The target is ribosome maturation factor RimM from Actinomycetes: MRLAVATIASAVGLKGHVRLKVATDDPAARFVPGALLLTDDGELTVADVRSDGKSWQVAFKGHEDRTAAEALRDVRLYIETDNEDAYEDEFFYHELLGLPVVDTAGRELGSVKRIQAMPGHDLIIVETARGEVMVPFVSELVPEVTQSGVVVDPPRGLFDDDAEEVRP

The starting binder was this nanobody, numbered sequentially along its chain: QWQLVESGGGLVQAGGSLRLSCTASGFTISTYLMGWYRQTAGNEREWVAFIFPNGTAIYADSVKGRFTISRDNAKNTVYLQMNSLKPEDTAVYYCAALSQTQGDASWGQGTPVTVSS

Modelled complex:
Amino acid sequence: MRLAVATIASAVGLKGHVRLKVATDDPAARFVPGALLLTDDGELTVADVRSDGKSWQVAFKGHEDRTAAEALRDVRLYIETDNEDAYEDEFFYHELLGLPVVDTAGRELGSVKRIQAMPGHDLIIVETARGEVMVPFVSELVPEVTQSGVVVDPPRGLFDDDAEEVRP
Amino acid sequence: QWQLVESGGGLVQAGGSLRLSCTASGFTISTYLMGWYRQTAGNEREWVAFIFPNGTAIYADSVKGRFTISRDNAKNTVYLQMNSLKPEDTAVYYCAALSQTQGDASWGQGTPVTVSS
Repeated sequence: MRLAVATIASAVGLKGHVRLKVATDDPAARFVPGALLLTDDGELTVADVRSDGKSWQVAFKGHEDRTAAEALRDVRLYIETDNEDAYEDEFFYHELLGLPVVDTAGRELGSVKRIQAMPGHDLIIVETARGEVMVPFVSELVPEVTQSGVVVDPPRGLFDDDAEEVRP
Repeated sequence: QWQLVESGGGLVQAGGSLRLSCTASGFTISTYLMGWYRQTAGNEREWVAFIFPNGTAIYADSVKGRFTISRDNAKNTVYLQMNSLKPEDTAVYYCAALSQTQGDASWGQGTPVTVSS
């Protein structure tokens, strides 16, 4: 499961620093020199951090001039975890409520109505036009969580209206 | 009343196999997400496998490639085929029918599995 922790915004200064749009509830734990952060195309290692507690500016190893920093604009930063509970360390429950739920192709499926606890994992209850749909909050079904939405990889027919009739 | 009854547990040597069964009464499993969980002594219950109404299955990393969940809707029964068993698979195994209603999962009584080294 990948958990979004920030998005890279504008370059700042001449030494490769970029401003972060922070997504994690604990940026001081995530943005430290030597931290490994995943991207869609690979990974970045934190070289330097500047912060006043509200603003976070980070330079990455191998991207330590302004031209390299500008090339990173809009890159989303993730952590990878096999622990299904790790999203609780990155997101408050209320931050997930109401988020769009999309499939891996980007099709909008609904929105998060609530999260229900189960032994060893949670359930996402997704509000759809046809009612509530239950998705176990496990990495096999929820490959990505961001501040802007939840990506699910559901079995065929779980959300689709192309089934002519929902059977009881 | 809704009931789930597990069977097929027992004592087996490491490397061996067992097949668990879970038969439902009082409701039809065909439209439910069905699952197997397990609980070791002193630990919380953990998920093992899920099977969707269309037959798609997912597995916890610890059991992938060794365990197979299946369903037979005509018999109102879910199975867990457990191969290449390890001592760390020793647990009480529970069948569940997962409900959209808050706080509601239907659970069986559990079937104990012991894997000796």

Every structure here was predicted, and every outcome was computed from the modelled interface rather than measured.

## Step 1: Ser99Ile

The CDR3 replacement Ser99Ile was predicted to leave binding about the same. Serine only grazed the target's Gln116 and Met134, and isoleucine did no more, so the added hydrophobic bulk apparently found little to rest against. The starting design remained the parent, the best design so far and the base for the next step.

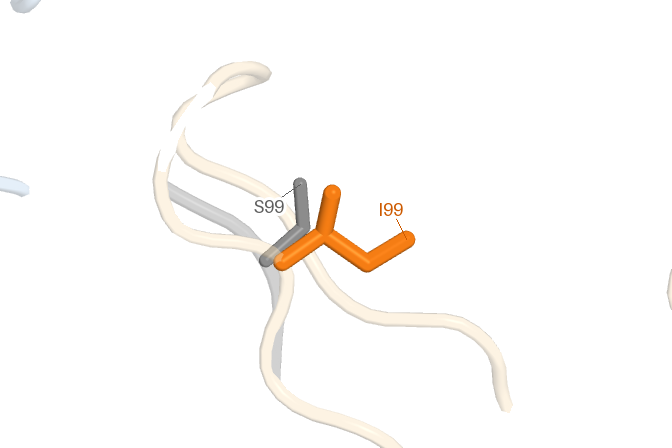
Ser99Ile with the old binder laid onto the new pose, old side chain gray and new orange; target residues, blue in other close-ups, are too distant to be drawn. Here and below, any dashes link polar atoms that lie close in one sampled model; the text follows the consensus of the predictions, so the two can differ.

## Step 2: Ile58His + Gln100Trp

Ile58His + Gln100Trp was computed to be roughly neutral and was not kept. In a shifted pose, His58 in CDR2 still lay against RimM's Leu141 and added a hydrogen bond to its Glu140. In CDR3, Trp100 gave up glutamine's hydrogen bonds with the target's Arg114 and Glu132, leaning instead on Glu132, Met134 and Val166. Gains and losses may have cancelled.

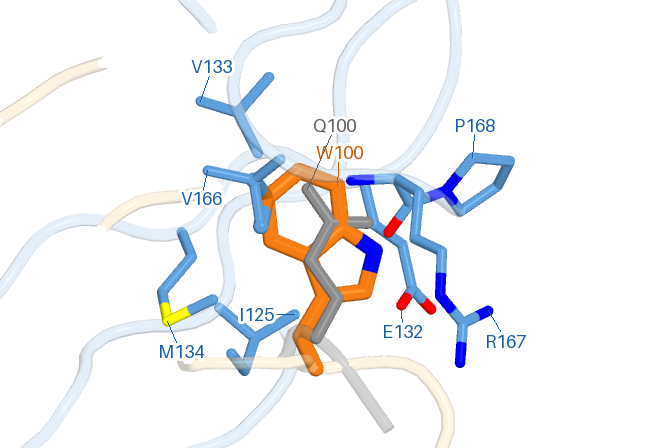
Gln100Trp among target residues including Glu132, Met134 and Val166.

## Step 3: Gln100Arg

Predicted binding hardly moved with Gln100Arg, and the parent stayed. Arginine kept the hydrogen bond to the backbone of RimM's Glu132 but formed no salt bridge with it, and glutamine's contacts with the target's Arg114 and Met134 disappeared.

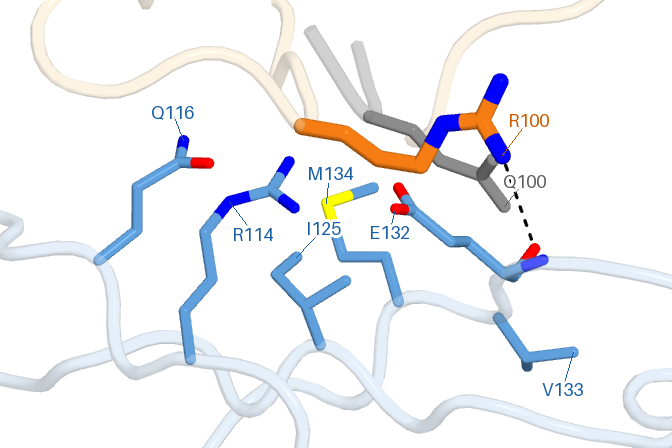
Gln100Arg beside the target's Arg114, Glu132 and Met134.

## Step 4: Ile58Leu + Leu98Phe

The Ile58Leu + Leu98Phe variant was predicted to bind more weakly and was dropped. Leu58 met RimM's Leu141 as isoleucine had. In CDR3, Leu98 had nestled against the target's Met118, Leu123 and Met134, whereas phenylalanine reached only Met134. A flat, rigid ring may fit this hydrophobic patch poorly, though neither replacement was tried alone.

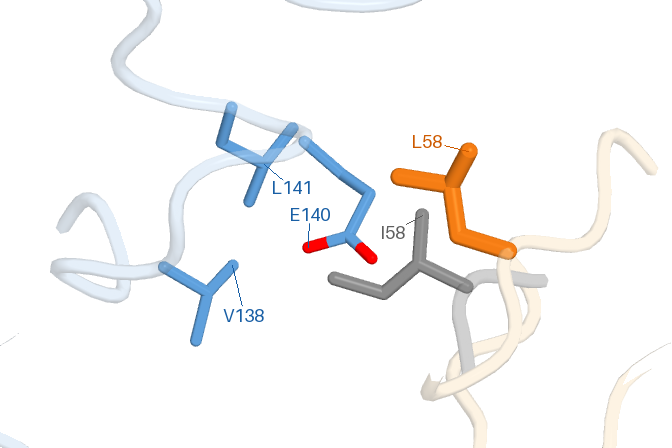
Ile58Leu with the target's Val138, Glu140 and Leu141.

## Step 5: Tyr59Trp + Gly103Ile

Tyr59Trp + Gly103Ile made little difference to predicted binding, so neither was retained. Before and after, CDR2 position 59 only brushed RimM's Glu140, and CDR3 position 103 only brushed its Gln116. Both larger side chains stayed on the fringe of the interface.

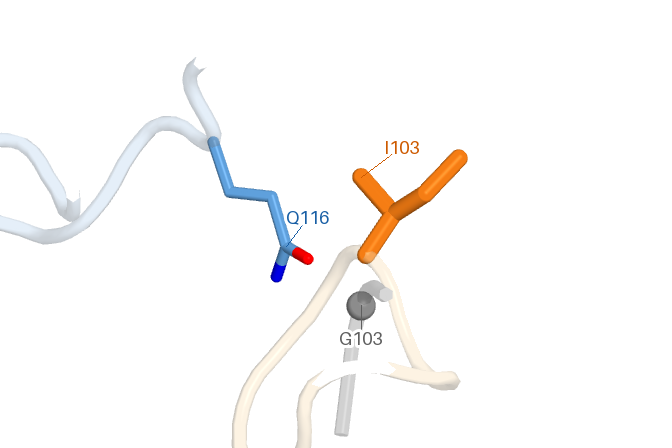
Gly103Ile near the target's Gln116.

## Step 6: Gln102Met

Gln102Met, in CDR3, was computed to be about level with the parent, which it did not replace. Glutamine had skimmed the target's Gln116, while methionine found no lasting partner. The backbone of the binder's Gln100 also lost its hydrogen bond to RimM's Arg114, at no evident cost.

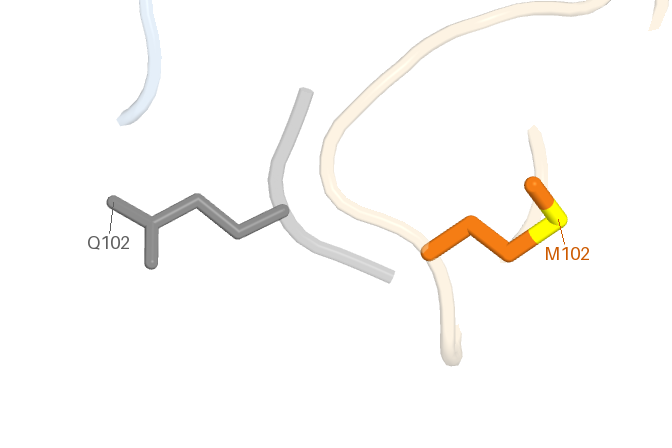
Gln102Met with the old binder laid onto the new pose and no target residue near enough to draw.

## Step 7: Phe50Gln + Ile58Asn

The CDR2 pair Phe50Gln + Ile58Asn was predicted to diminish binding sharply and was discarded. In the parent, Phe50 rested on RimM's His121 and Pro136, and Ile58 on its Leu141. The variant could not be placed reliably on the target, so its contacts are unknown. Exchanging hydrophobic side chains for polar amides plausibly removed important packing, but their separate shares are unclear.

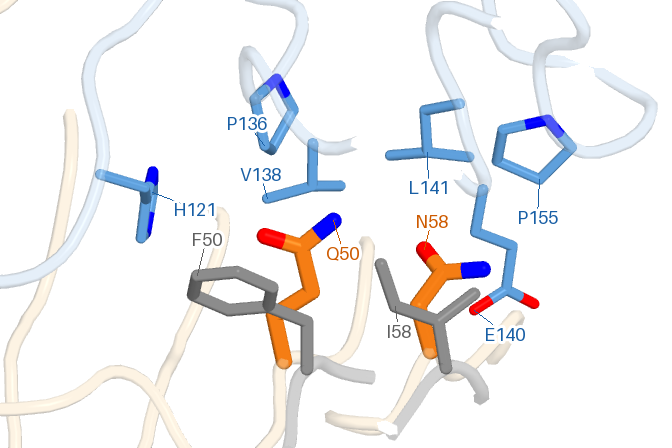
Phe50Gln + Ile58Asn with target residues including His121, Pro136 and Leu141.

## Step 8: Phe52Glu + Gln100Asn

Phe52Glu + Gln100Asn was computed to be unfavorable, leaving the parent in place. Phe52 in CDR2 had covered the target's Pro136 and Leu158, but glutamate held only Leu158, and in the shifted pose the binder's Leu33 also left Pro136. Asn100 stayed well engaged, hydrogen bonding with RimM's Arg114 and Glu132 and touching Ile125 and Met134. A charge against nonpolar surface seems the likelier cause, although it was not isolated.

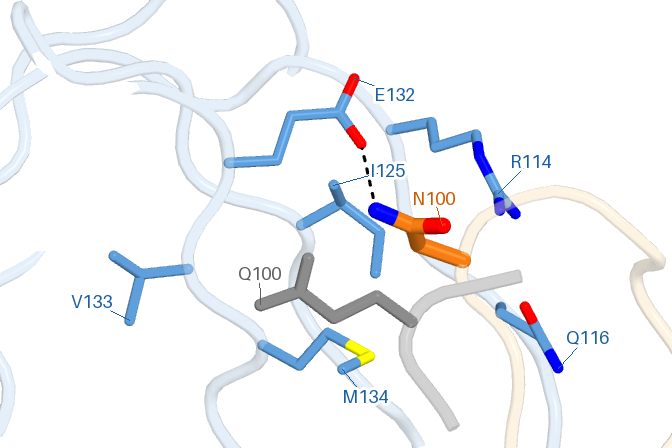
Gln100Asn with the target's Arg114, Ile125, Glu132 and Met134.

## Step 9: Ser99Asp

Ser99Asp had essentially no predicted effect and was not adopted. Serine's faint contact with RimM's Gln116 vanished, and aspartate only skirted Met134. Tolerance of both isoleucine and an acid suggests that this side chain contributed little.

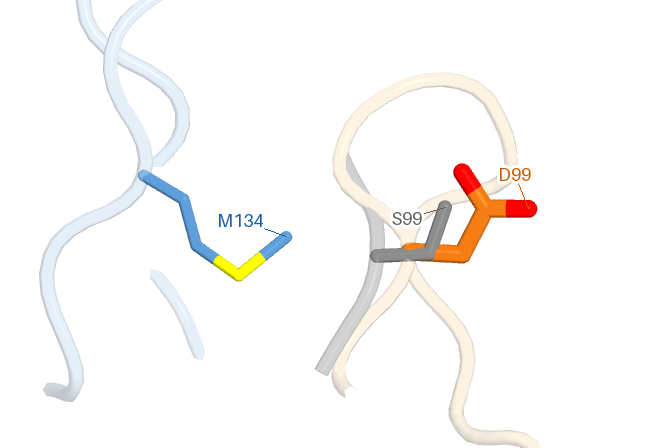
Ser99Asp near the target's Met134.

## Step 10: Leu98Met + Gln100Leu

Leu98Met + Gln100Leu was predicted to boost binding, and the variant became the parent. Met98 covered the same target residues as leucine: Met118, Leu123 and Met134. Leu100 kept the backbone hydrogen bond to RimM's Arg114 and, in place of glutamine's bond to Glu132, lay across Ile125, Glu132 and Met134. The binder's framework Tyr37 also reached the target's Met118. Broader nonpolar contact may explain the gain, which belongs to the pair.

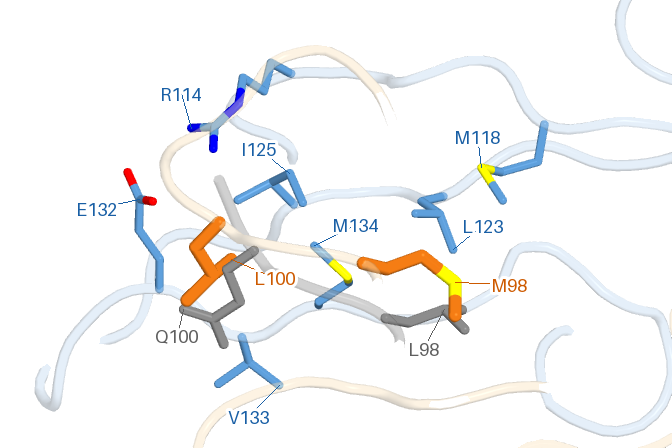
Leu98Met + Gln100Leu against the target's Met118, Leu123, Ile125, Glu132 and Met134.

## Step 11: Ser99Tyr + Leu100Tyr

With Ser99Tyr + Leu100Tyr, the nanobody was predicted to bind more weakly than its new parent, so both were dropped. Tyr99 remained peripheral, and Tyr100 kept leucine's partners. Elsewhere, the binder's Tyr37, Arg45 and Met98 lost touch with RimM's Met118, Pro119 and Met134, respectively. Accommodating the rings may have loosened the surrounding fit.

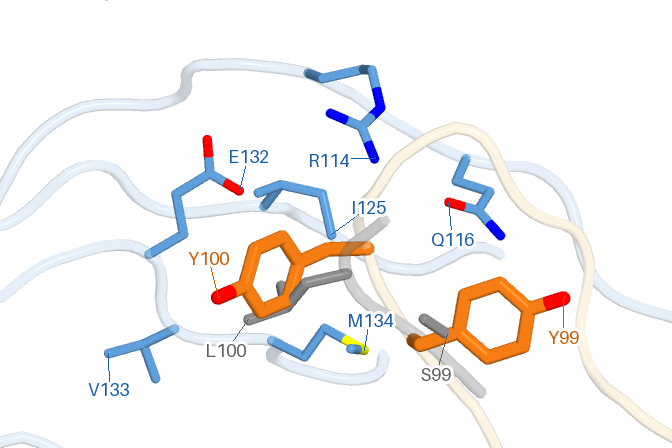
Ser99Tyr + Leu100Tyr with the target's Arg114, Gln116, Ile125, Glu132 and Met134.

## Step 12: Met98Leu + Asp104Ala

Met98Leu + Asp104Ala was computed to be favorable, and both were carried forward. The restored Leu98 touched RimM's Met118 and Met134 but not Leu123. Farther along CDR3, Ala104 settled against the target's Gln116, which aspartate had only grazed. A small neutral side chain is cheaper to bury than a charged one, which may have outweighed some packing lost by the binder's Tyr37, Phe50 and Phe52. Alanine was not tested alone, however.

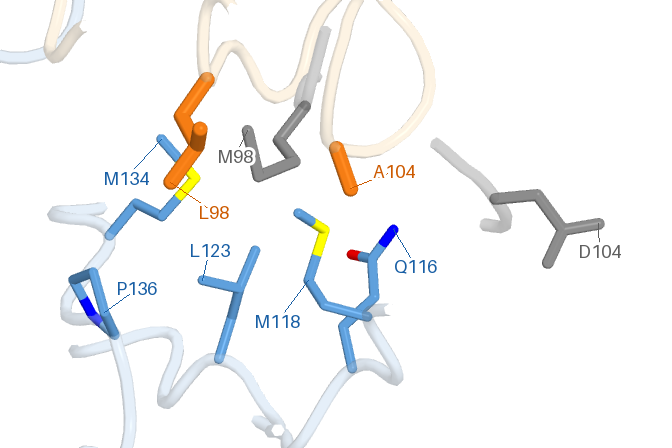
Met98Leu + Asp104Ala with the target's Gln116, Met118, Leu123 and Met134.

## Step 13: Asn54Asp + Ala104Tyr

Asn54Asp + Ala104Tyr was predicted to diminish binding and was set aside. Asn54 in CDR2 had hydrogen bonded to the backbone of RimM's Arg156; aspartate, which lacks the amide's donor group, did not. Tyr104 lost alanine's hold on the target's Gln116 and found no stable substitute. Either loss could have mattered. The pose shifted too, and a new backbone bond from the binder's Leu100 to RimM's Met134 evidently did not compensate.

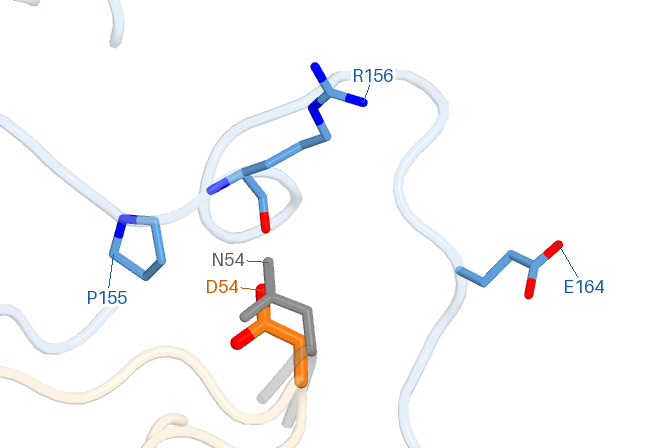
Asn54Asp beside the target's Pro155, Arg156 and Glu164.

## Step 14: Gln102Thr

The Gln102Thr variant was predicted to bind more tightly and took over as parent. Glutamine had lacked a consistent partner, whereas the backbone of Thr102 hydrogen bonded to RimM's Arg114. As the pose shifted, the binder's Leu100 paired backbone to backbone with the target's Met134, while its Leu98 and Phe50 regained the target's Leu123 and His121. Threonine branches close to the main chain and may have shaped the loop in a way that flexible methionine, tried in an earlier parent, did not.

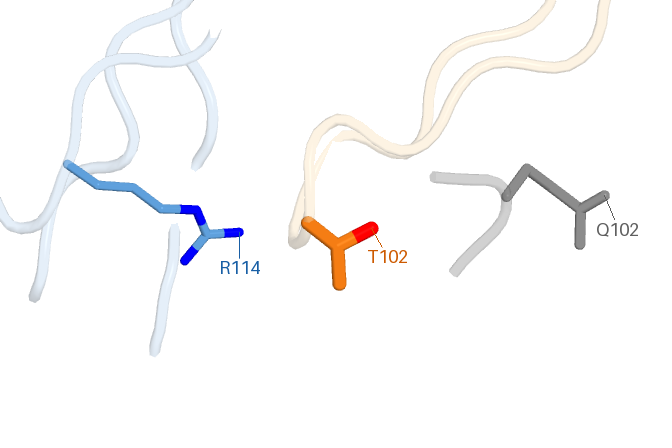
Gln102Thr near the target's Arg114, with the old binder laid onto the new pose.

## Step 15: Leu33Tyr + Gly103Tyr

Leu33Tyr + Gly103Tyr was computed to be strongly unfavorable and was rejected. Tyr33 in CDR1 kept leucine's contact with RimM's Pro136 and added packing and a hydrogen bond at Met134. Tyr103 preserved glycine's backbone bond to the target's Gln116 and also engaged Arg114, Ile125, Glu132 and Met134. But the binder's Leu100 lost its backbone pairing, and its Phe52 and Ile58 each lost some packing. The rings may have won their contacts at the expense of the wider fit.

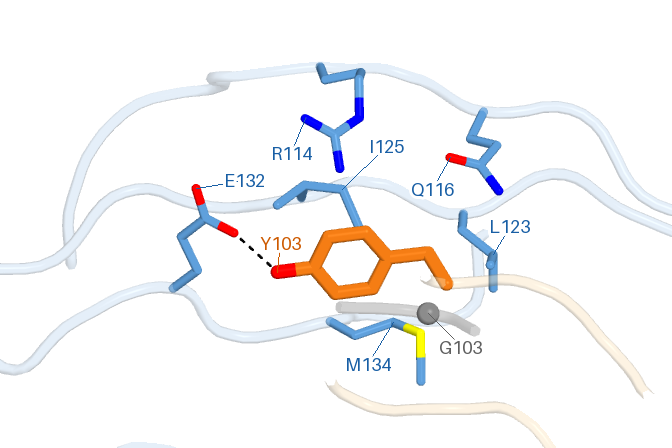
Gly103Tyr among the target's Arg114, Gln116, Ile125, Glu132 and Met134.

## Step 16: Thr56Leu

Thr56Leu alone was predicted to diminish binding greatly, and the parent stood. Both side chains at this CDR2 position rested on RimM's Pro155, so the local contacts do not explain the drop. The losses appeared in CDR3, where Leu98, Thr102 and Ala105 let go of the target's Met134, Arg114 and Met118, respectively.

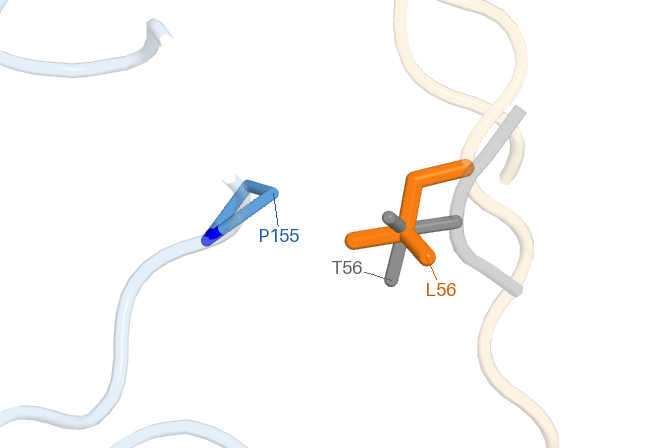
Thr56Leu against the target's Pro155.

## Step 17: Thr56Trp + Gly103Trp

The nanobody carrying Thr56Trp + Gly103Trp was predicted to bind far more weakly and was not kept. Trp56 extended threonine's contact with RimM's Pro155 to Pro154. Trp103 spread over the target's Arg114, Ile125, Glu132 and Met134 but lost the backbone bond to Gln116. The binder's Leu100 again lost its backbone pairing, and its Leu98 left the target's Leu123. Bulk at either site may have been responsible.

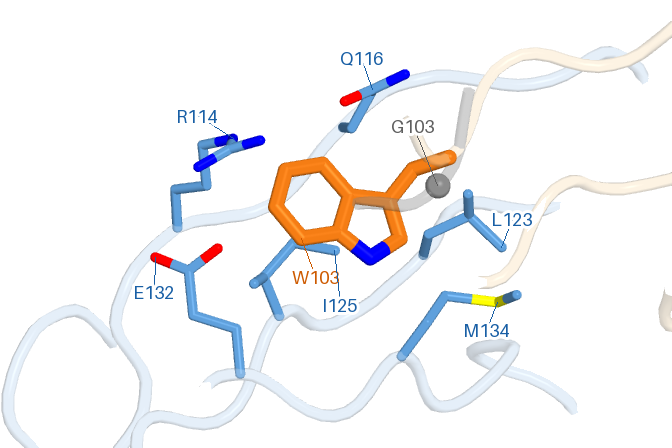
Gly103Trp among the target's Arg114, Gln116, Ile125, Glu132 and Met134.

## Step 18: Thr31Asn

Thr31Asn left predicted binding about where it was, and the parent was retained. Neither threonine nor asparagine at this CDR1 position made lasting contact with RimM.

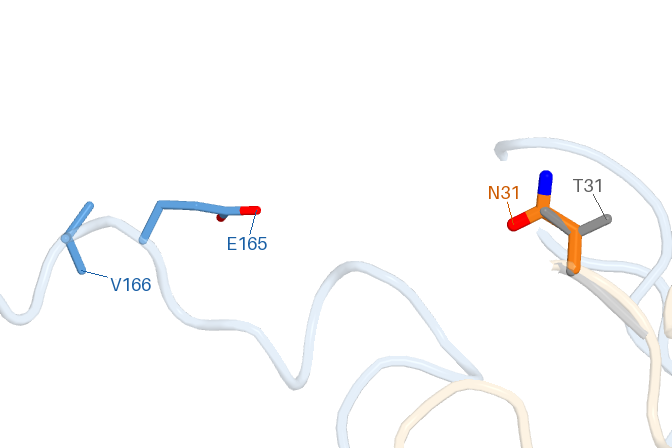
Thr31Asn with the target's Glu165 and Val166.

## What RimM wants from a binder

The best design overall came from step 14. It differed from the start by Gln100Leu + Gln102Thr + Asp104Ala and was predicted to bind far more tightly, with a confidently modelled interface.

Its sequence was: QWQLVESGGGLVQAGGSLRLSCTASGFTISTYLMGWYRQTAGNEREWVAFIFPNGTAIYADSVKGRFTISRDNAKNTVYLQMNSLKPEDTAVYYCAALSLTTGAASWGQGTPVTVSS

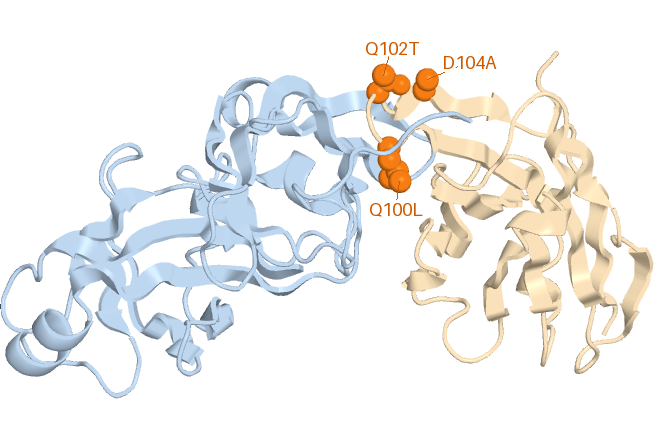
The whole final complex, with the target pale blue, the binder pale orange and the side chains that differ from the start as orange spheres.

The predictions favor a CDR3 of modest, uncharged side chains lying close along RimM's strands. In the best design, Leu98 covered the target's Met118, Leu123 and Met134, while the backbones of binder residues 100, 102 and 103 bonded to the target's Met134, Arg114 and Gln116. Threonine at 102 has the most direct support; leucine at 100 and alanine at 104 each arrived in a favorable pair.

The modelled interface also relied on hydrophobic and aromatic residues outside that loop. The binder's Leu33, Phe50, Phe52 and Ile58 together covered RimM's His121, Pro136, Leu141 and Pro155, and the framework's Tyr37, Trp47 and Trp107 gathered around the target's Met118 to His121 stretch. Among the binder's polar residues, the predictions favor keeping Thr56 and probably Asn54, and Lys64 formed a salt bridge with RimM's Glu140.

The predictions disfavor leucine at binder position 56 and, on the evidence of paired replacements, polar side chains at 50 and 52 and aromatic rings at 33, 56, 98, 103 and 104. Changes at 31, 59 and 99 offered no predicted gain. Overall, they favor preserving the close backbone fit over adding bulk, even when a larger side chain touches more of the target.